Side-chain replacements in a minibinder against a DUF370 protein

The target is a bacterial DUF370 domain-containing protein.

Target sequence: MKYIEVNVKTALIVHGFDEDNQEIIEKVNDENYMKKLVSIERIQSISNQYLLVSSSHGRIIYWEYEEDYAEIKAKLESQGMIV

Starting binder sequence: SNSGNFVLLTPSPGAEEFERVFERGYSLARVARIIARRLLRMEVSEEDLRQVERVFSRSPRLRRAMAEVKEIIAAQ

Predicted structure:
Amino acid sequence: MKYIEVNVKTALIVHGFDEDNQEIIEKVNDENYMKKLVSIERIQSISNQYLLVSSSHGRIIYWEYEEDYAEIKAKLESQGMIV
Amino acid sequence: SNSGNFVLLTPSPGAEEFERVFERGYSLARVARIIARRLLRMEVSEEDLRQVERVFSRSPRLRRAMAEVKEIIAAQ
């Protein structure tokens, strides 16, 4: 199983969907970026703002990350994960 | 593209999530709206939608939902 290191701060934790099809979000703020090892097989996608992952408990989490998008994309490309 | 928008969905926890939403009894239209809102939050471009569609196409229900997803996003 392969991991990447990502510096993350704010998490948006998805608990489900409301009647208007909006995600029900619990926002967990942190004051500082913290390094995490993220399993590549749990990464659903990445954008300029968020790394989107599935947690081990089946929840979807958006992680605000510090690195430039291009840096994370390059790490994923080097692992053969981008089609 | 250099716009910085892409979706990485290797045999994909995203697809499993939405299959579970179908299993809870959500209609195809509702699942399509949910997927579209997710992709808009992730700032997915129309180019990146081809990648998402390829990954989801292995599920007949998700493939049908993606046709609606594409229309929803194009209307933005």
């Amino acid at each position: 199983m392969k991991y990447i290191e990502v510096n993350v701060k704010t998490a948006l934790i998805v608990h489900g969907f409301d009647e208007d099809n909006q995600e029900i979000i619990e926002k967990v703020n942190d004051e500082n970026y913290m390094k995490k090892l993220v399993s590549i097989e749990r990464i659903q996608s990445i954008s300029n703002q968020y790394l989107l992952v599935s947690s081990s408990h089946g929840r979807i989490i958006y992680w605000e990350y510090e690195e430039d998008y291009a840096e994370i994309k390059a790490k994923l490309e080097s692992q053969g994960m981008i089609v | 593209s250099n716009s910085g928008n892409f979706v990485l969905l290797t045999p994909s926890p995203g697809a499993e999530e939405f299959e579970r939403v179908f299993e809870r009894g959500y209609s195809l239209a509702r699942v399509a709206r949910i997927i579209a809102r997710r992709l808009l939050r992730m700032e997915v471009s129309e180019e990146d939608l081809r990648q998402v569609e390829r990954v989801f196409s292995r599920s007949p229900r998700l493939r049908r939902a993606m046709a609606e997803v594409k229309e929803i996003i194009a209307a933005q």

All structures and binding outcomes described here are computed predictions, not measurements.

The first design makes the replacement Leu9→Tyr in a binder loop, where the leucine only grazes the target's Gln44. Its predicted effect is to weaken binding, so the start remains the parent sequence, the best so far and the basis for the next design. The variant cannot be placed reliably on the target, which leaves it a guess that the ring is too bulky.

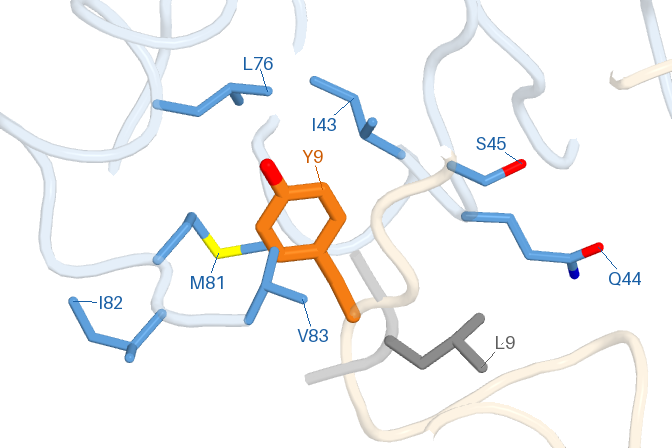
Leu9→Tyr near target Ile43, Gln44, Leu76 and Ile82, with the old side chain gray, the new one orange and the target's residues blue. Dashes in these pictures mark polar contacts in a single prediction; a bond that most other predictions lack is treated as absent in the text.

Next door, Thr10→Asn replaces a loop threonine in marginal contact with the target's Met81. This binder is predicted to outperform the parent sequence, and Asn10 is carried forward. Its side chain hydrogen-bonds to the backbone of target Ile40, Glu41 and Ile43, while its main chain pairs with target Ile43 and Gln44. Binder Leu9 also reaches target Ile46, although binder Arg38 loses a hydrogen bond to target Gln44. The amide probably pins the loop where a target helix gives way to a strand.

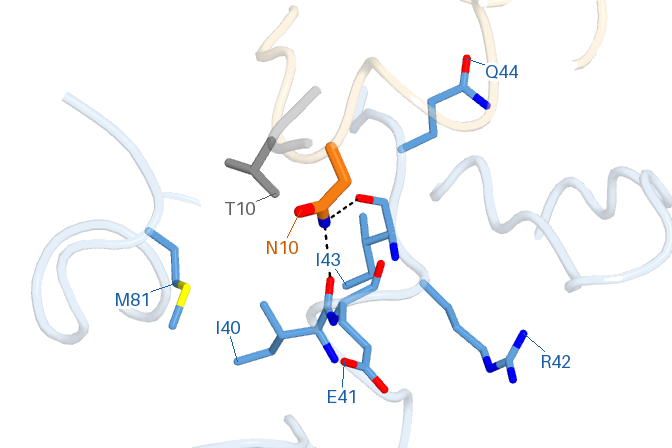
Thr10→Asn with target residues Ile40 through Gln44 and Met81.

Gly14→Tyr puts a large ring into the binder's first helix, where the glycine scarcely meets target Gln44. The change seems to hurt predicted binding and is dropped. The tyrosine does reach target Leu52, but binder Asn10 loses its main-chain bond to target Ile43, and binder Arg37 comes away from target Asn21. Making room for the ring may cost more than the new contact repays.

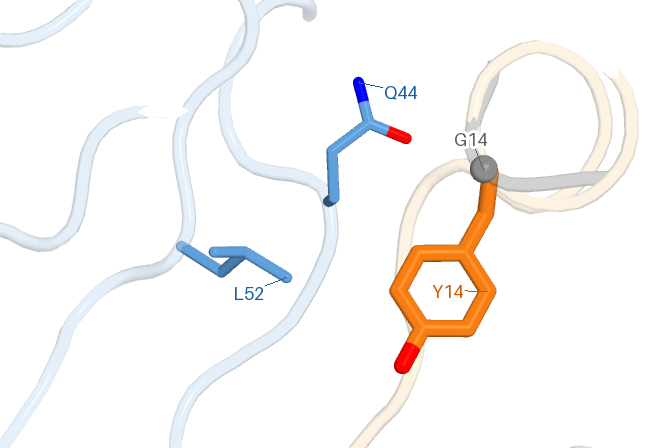
Gly14→Tyr beside target Gln44 and Leu52.

In the binder's second helix, Arg38→Lys changes a residue that forms a salt bridge with target Glu23, hydrogen-bonds to target Tyr62 and lies against that ring and the target's Leu52 and Ile60. The outcome is a steep decline in predicted binding, and arginine stays. No trustworthy arrangement of the complex emerges. Since lysine keeps the charge, the reach and flat, hydrogen-bonding guanidinium group of arginine are presumably what is missed.

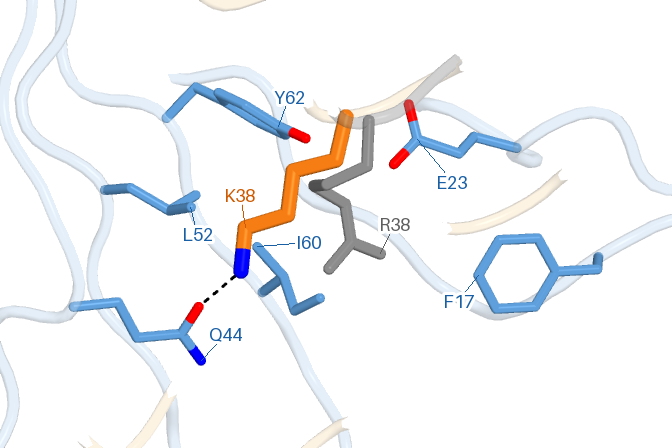
Arg38→Lys among target Glu23, Leu52, Ile60 and Tyr62.

Arg33→Gly, in the same helix, removes a side chain that rests on target Asn21. This variant is predicted to bind better and becomes the parent sequence. Glycine keeps only a glancing contact with that asparagine, while binder Arg38 now lies closely against its salt-bridge partner, target Glu23. Thinning out a cluster of arginines might let the others settle, but glycine usually destabilizes a helix, and the contacts do not fully explain the gain.

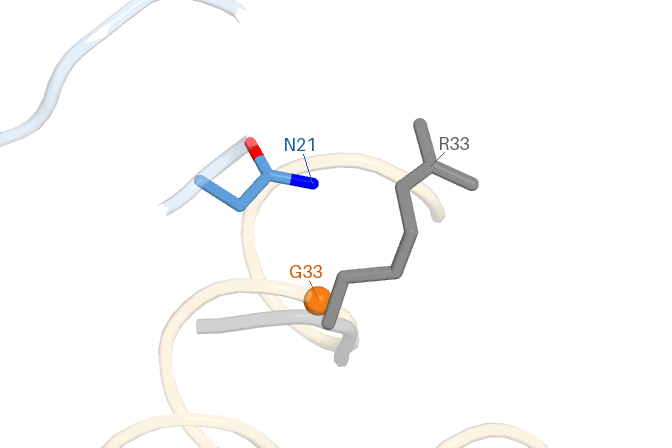
Arg33→Gly next to target Asn21.

Back in the first helix, Pro13→Leu replaces a proline that just brushes target Gln44 and Ser54. The modelled interaction is strengthened, and Leu13 is kept. Leucine sits against target Arg42, Gln44 and Ser54. Farther along, binder Glu17 gains a hydrogen bond to target Gln44, and binder Val21 and Tyr26 close onto target Phe17. The longer side chain likely fills space that proline left open and helps seat the whole helix.

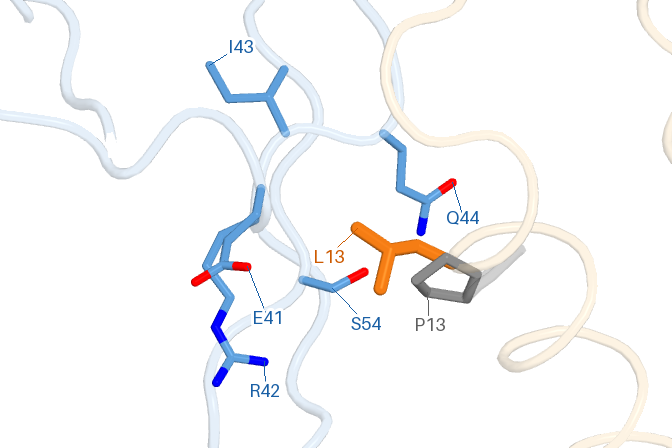
Pro13→Leu with target Arg42, Gln44 and Ser54.

Arg24→Ile lies later in that helix, where the arginine makes only slight contact with target Phe17. What it does to predicted binding is weaken it greatly, so the parent sequence stands. The modelled complex is too uncertain to read, and so faint an original contact cannot explain the loss. Arginine may support the binder's own fold in a way that a β-branched hydrophobic residue cannot.

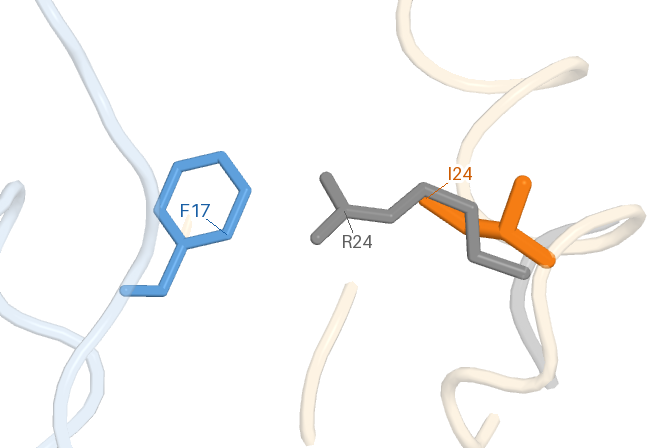
Arg24→Ile near target Phe17, with the variant laid onto the earlier design's pose.

Glu17→Asp shortens a first-helix side chain that hydrogen-bonds to target Gln44, leans on target Ile60 and sits near the like charge of target Glu23. The binder is predicted to underperform the parent sequence, and glutamate is retained. Aspartate still touches the isoleucine but loses the hydrogen bond, and binder Arg38 trades its hold on target Tyr62 for contact with target Ile60. Glutamate's extra methylene appears necessary to keep this polar network in register.

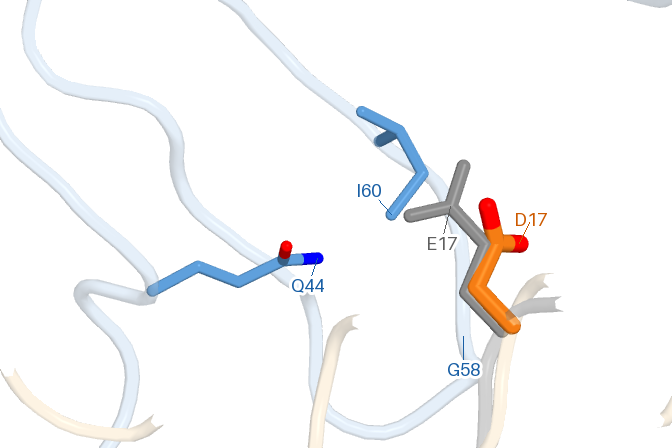
Glu17→Asp facing target Gln44, Gly58 and Ile60.

Near the binder's amino terminus, Asn2→Tyr alters a loop residue that hardly reaches target Lys73. The change seems to do little to predicted binding and is not adopted. Tyrosine finds no lasting partner on the target, as one might expect of a position at the fringe of the interface.

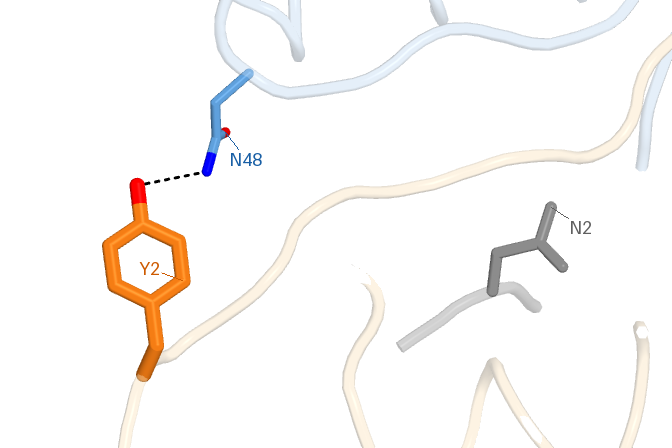
Asn2→Tyr near target Asn48, with the old binder laid onto the new pose.

Asn10→Asp changes the loop side chain that hydrogen-bonds to the backbone of target Ile40 and Ile43 and lies against target Glu41. The computed outcome is a large decline in binding, so asparagine stays. There is no dependable structure to inspect, but the chemistry suggests a reason. Aspartate has nearly the same shape yet cannot donate hydrogen bonds to backbone carbonyls, and it would bring a negative charge close to the target's glutamate.

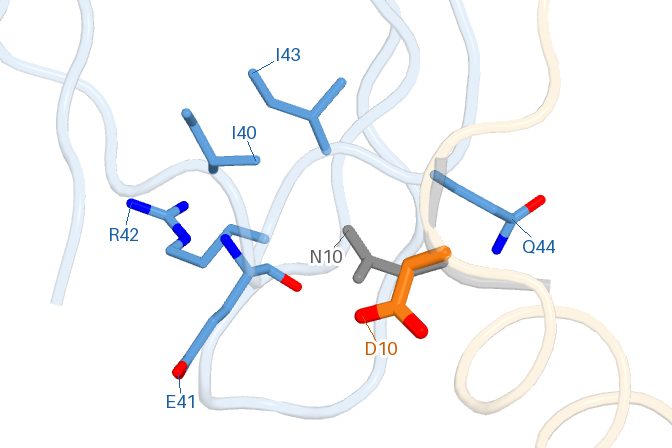
Asn10→Asp alongside target Ile40, Glu41, Ile43 and Gln44.

Leu9→Phe revisits the loop leucine, which now nestles against target Ile43, Ile46 and Leu76 and pairs its backbone with target Gln44. The variant is predicted to bind far worse and is set aside. Phenylalanine keeps the backbone bond and touches target Ile40, Ile43, Leu76, Met81 and Ile82, but no longer Ile46. Meanwhile binder Asn5 loses its hydrogen bond to target Asn48 and its contact with target Tyr69, and binder Asn10 leaves target Glu41. The ring probably displaces the surrounding segment, which would also fit the tyrosine result.

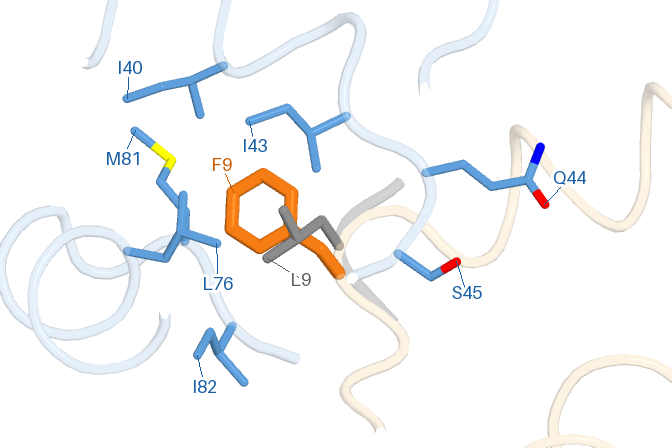
Leu9→Phe among target Ile40, Ile43, Leu76, Met81 and Ile82.

Val21→Met lengthens a first-helix residue that lies on target Phe17. The predicted interaction is essentially preserved, and the parent sequence keeps valine. Methionine meets the same ring. Binder Leu9 gains contact with target Ile82, while binder Leu13 and Tyr26 slip off target Ser54 and Phe17, respectively. Either hydrophobic side chain seems adequate here, with the small shifts roughly cancelling.

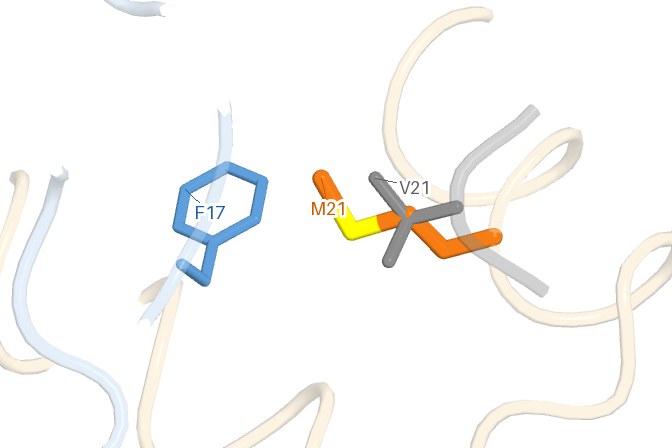
Val21→Met beside target Phe17.

Arg37→Pro falls in the second helix, where the arginine lies along target Asn21 and Gln22. Its effect is to weaken predicted binding, and it is not kept. Proline only skims those residues, binder Leu13 loses target Ser54, and binder Val21 and Tyr26 both leave target Phe17. Lacking a backbone amide hydrogen, proline may distort the helix and pass the disturbance to its neighbor.

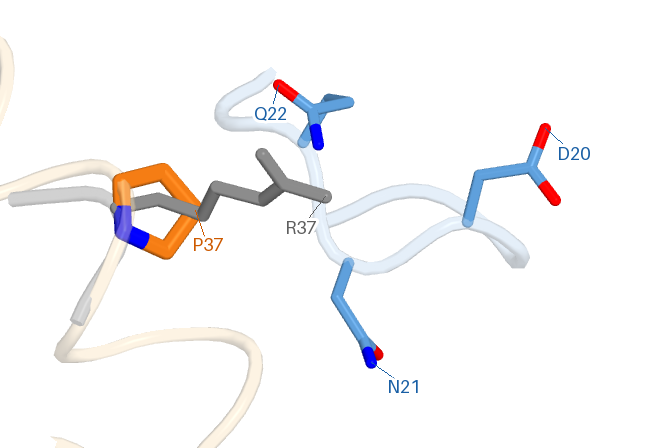
Arg37→Pro near target Asp20, Asn21 and Gln22.

Asn10→Leu swaps the loop amide, bonded to the backbone of target Ile40 and Ile43, for a hydrocarbon of similar size. This binder is predicted to fall far short of the parent sequence and is discarded. Its position on the target is unresolved. Taken with threonine and aspartate, the result suggests that the site needs a hydrogen-bond donor with asparagine's reach, and that filling the space is not enough.

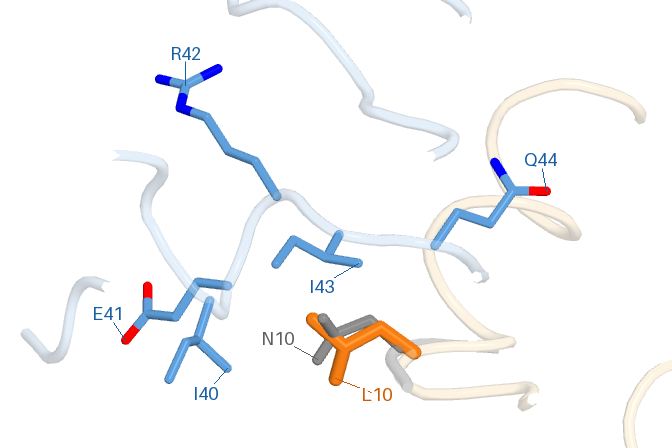
Asn10→Leu with target residues Ile40 through Gln44.

Arg38→Phe puts an aromatic ring in place of the second-helix arginine that pairs with target Glu23, hydrogen-bonds to target Tyr62 and covers target Leu52. The change seems to hurt modelled binding, so arginine remains. The ring contacts target Gln44 and Leu52 but makes neither polar bond. Binder Glu17 gains a hydrogen bond to target Ser54, yet binder Val7 and Leu9 lose target Ile82 and Ile46, respectively, and binder Asn10 loses its main-chain bond to target Ile43. Phenylalanine offers a flat face and lysine a charge, and the site apparently wants both.

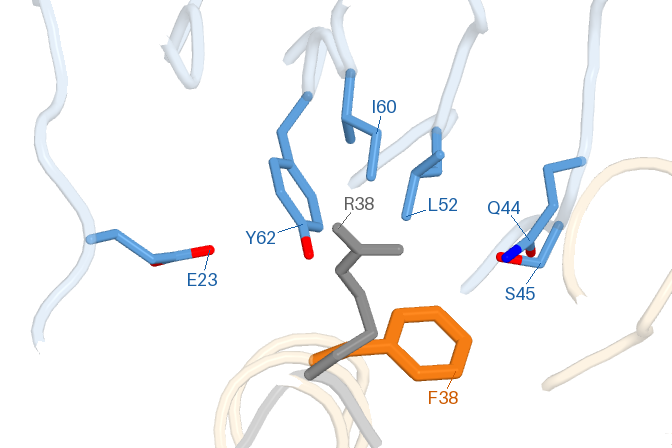
Arg38→Phe among target Glu23, Gln44, Leu52 and Tyr62.

Ser1→Ile changes the binder's first residue, which has no persistent contact with the target. The variant is predicted to bind far worse, and serine stays. Isoleucine just reaches target Val83, and binder Arg30 settles against target Asn21. However, binder Asn5 loses its hydrogen bond to target Asn48 and its contact with target Tyr69, and binder Leu9 leaves target Ile46. A hydrophobic tip may pull this segment out of line, though the contacts give no firm reason for so large a loss.

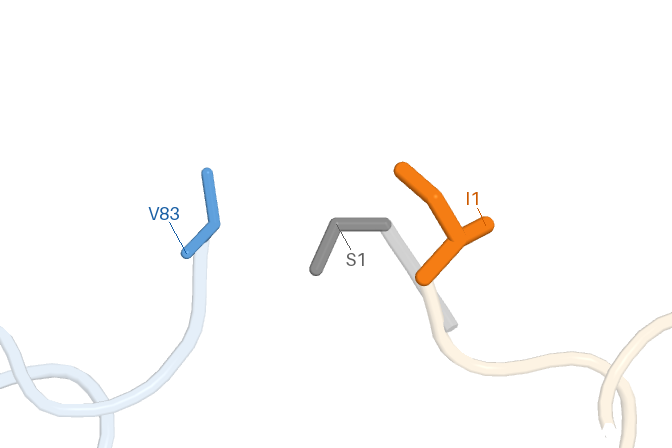
Ser1→Ile next to target Val83.

Leu9→Val trims the loop residue that sits against target Ile43, Ile46 and Leu76 and shares a backbone hydrogen bond with target Gln44. The predicted interaction is strengthened, and Val9 is carried forward. Valine keeps all these contacts and adds target Ser45. A compact, β-branched side chain favors an extended backbone, so it probably lets the loop lie snugly along the target strand, where both aromatic replacements fared poorly.

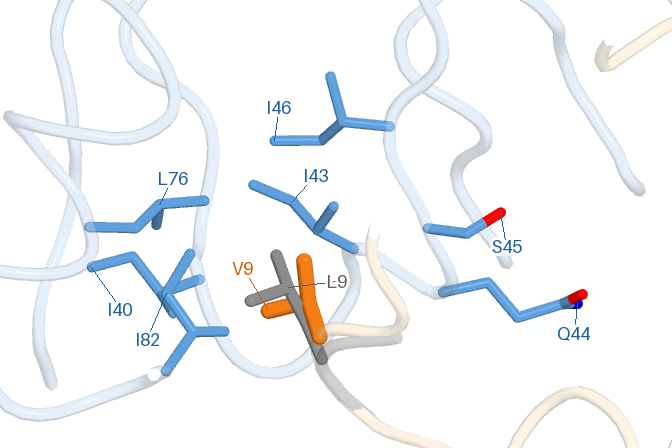
Leu9→Val with target Ile43, Gln44, Ser45, Ile46 and Leu76.

The best design overall combines Leu9→Val, Thr10→Asn, Pro13→Leu and Arg33→Gly. It ranks far above the start in predicted binding, and its interface is modelled with confidence.

Final binder sequence: SNSGNFVLVNPSLGAEEFERVFERGYSLARVAGIIARRLLRMEVSEEDLRQVERVFSRSPRLRRAMAEVKEIIAAQ

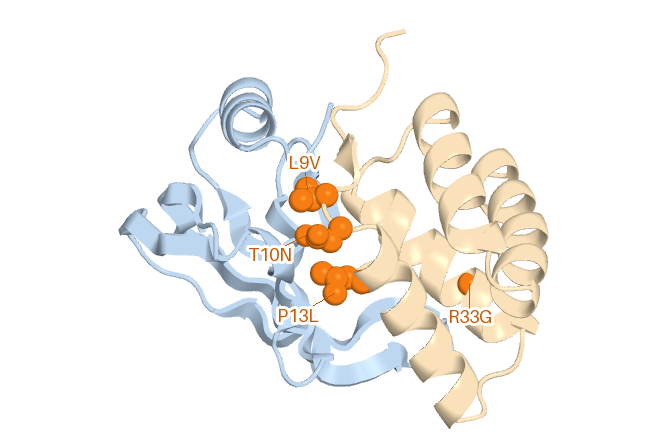
The whole final complex, with the target pale blue, the binder pale orange and the side chains that differ from the start as orange spheres.

The predictions favor a binder that runs an extended segment along the target from Ile43 to Asn48, held by main-chain hydrogen bonds from binder Asn5, Val7, Val9 and Asn10. Binder position 9 does best with a compact hydrophobic side chain against target Ile43, Ile46 and Leu76, and position 10 with an asparagine that can bond to the target backbone. On the binder's first helix, the preference is for leucine at 13 against target Arg42 and Gln44, a glutamate at 17 long enough to reach that glutamine, and valine or methionine at 21 on target Phe17.

On the second helix, the predictions favor arginine at 38, linking target Glu23, Leu52 and Tyr62, and arginine over proline at 37, whereas position 33 can do without a side chain. Binder Arg30, Ile34, Arg41 and Met42 complete that face in the model, though none was varied. The replacements to avoid in the binder are aromatic rings at 9 or 14, an acid or a hydrocarbon at 10, a shorter acid at 17, proline at 37, and substitutes at 38 that keep only arginine's charge or only its flat shape. Isoleucine at 1 or 24 is also strongly disfavored, so a position that makes little contact with this target is not necessarily free to change.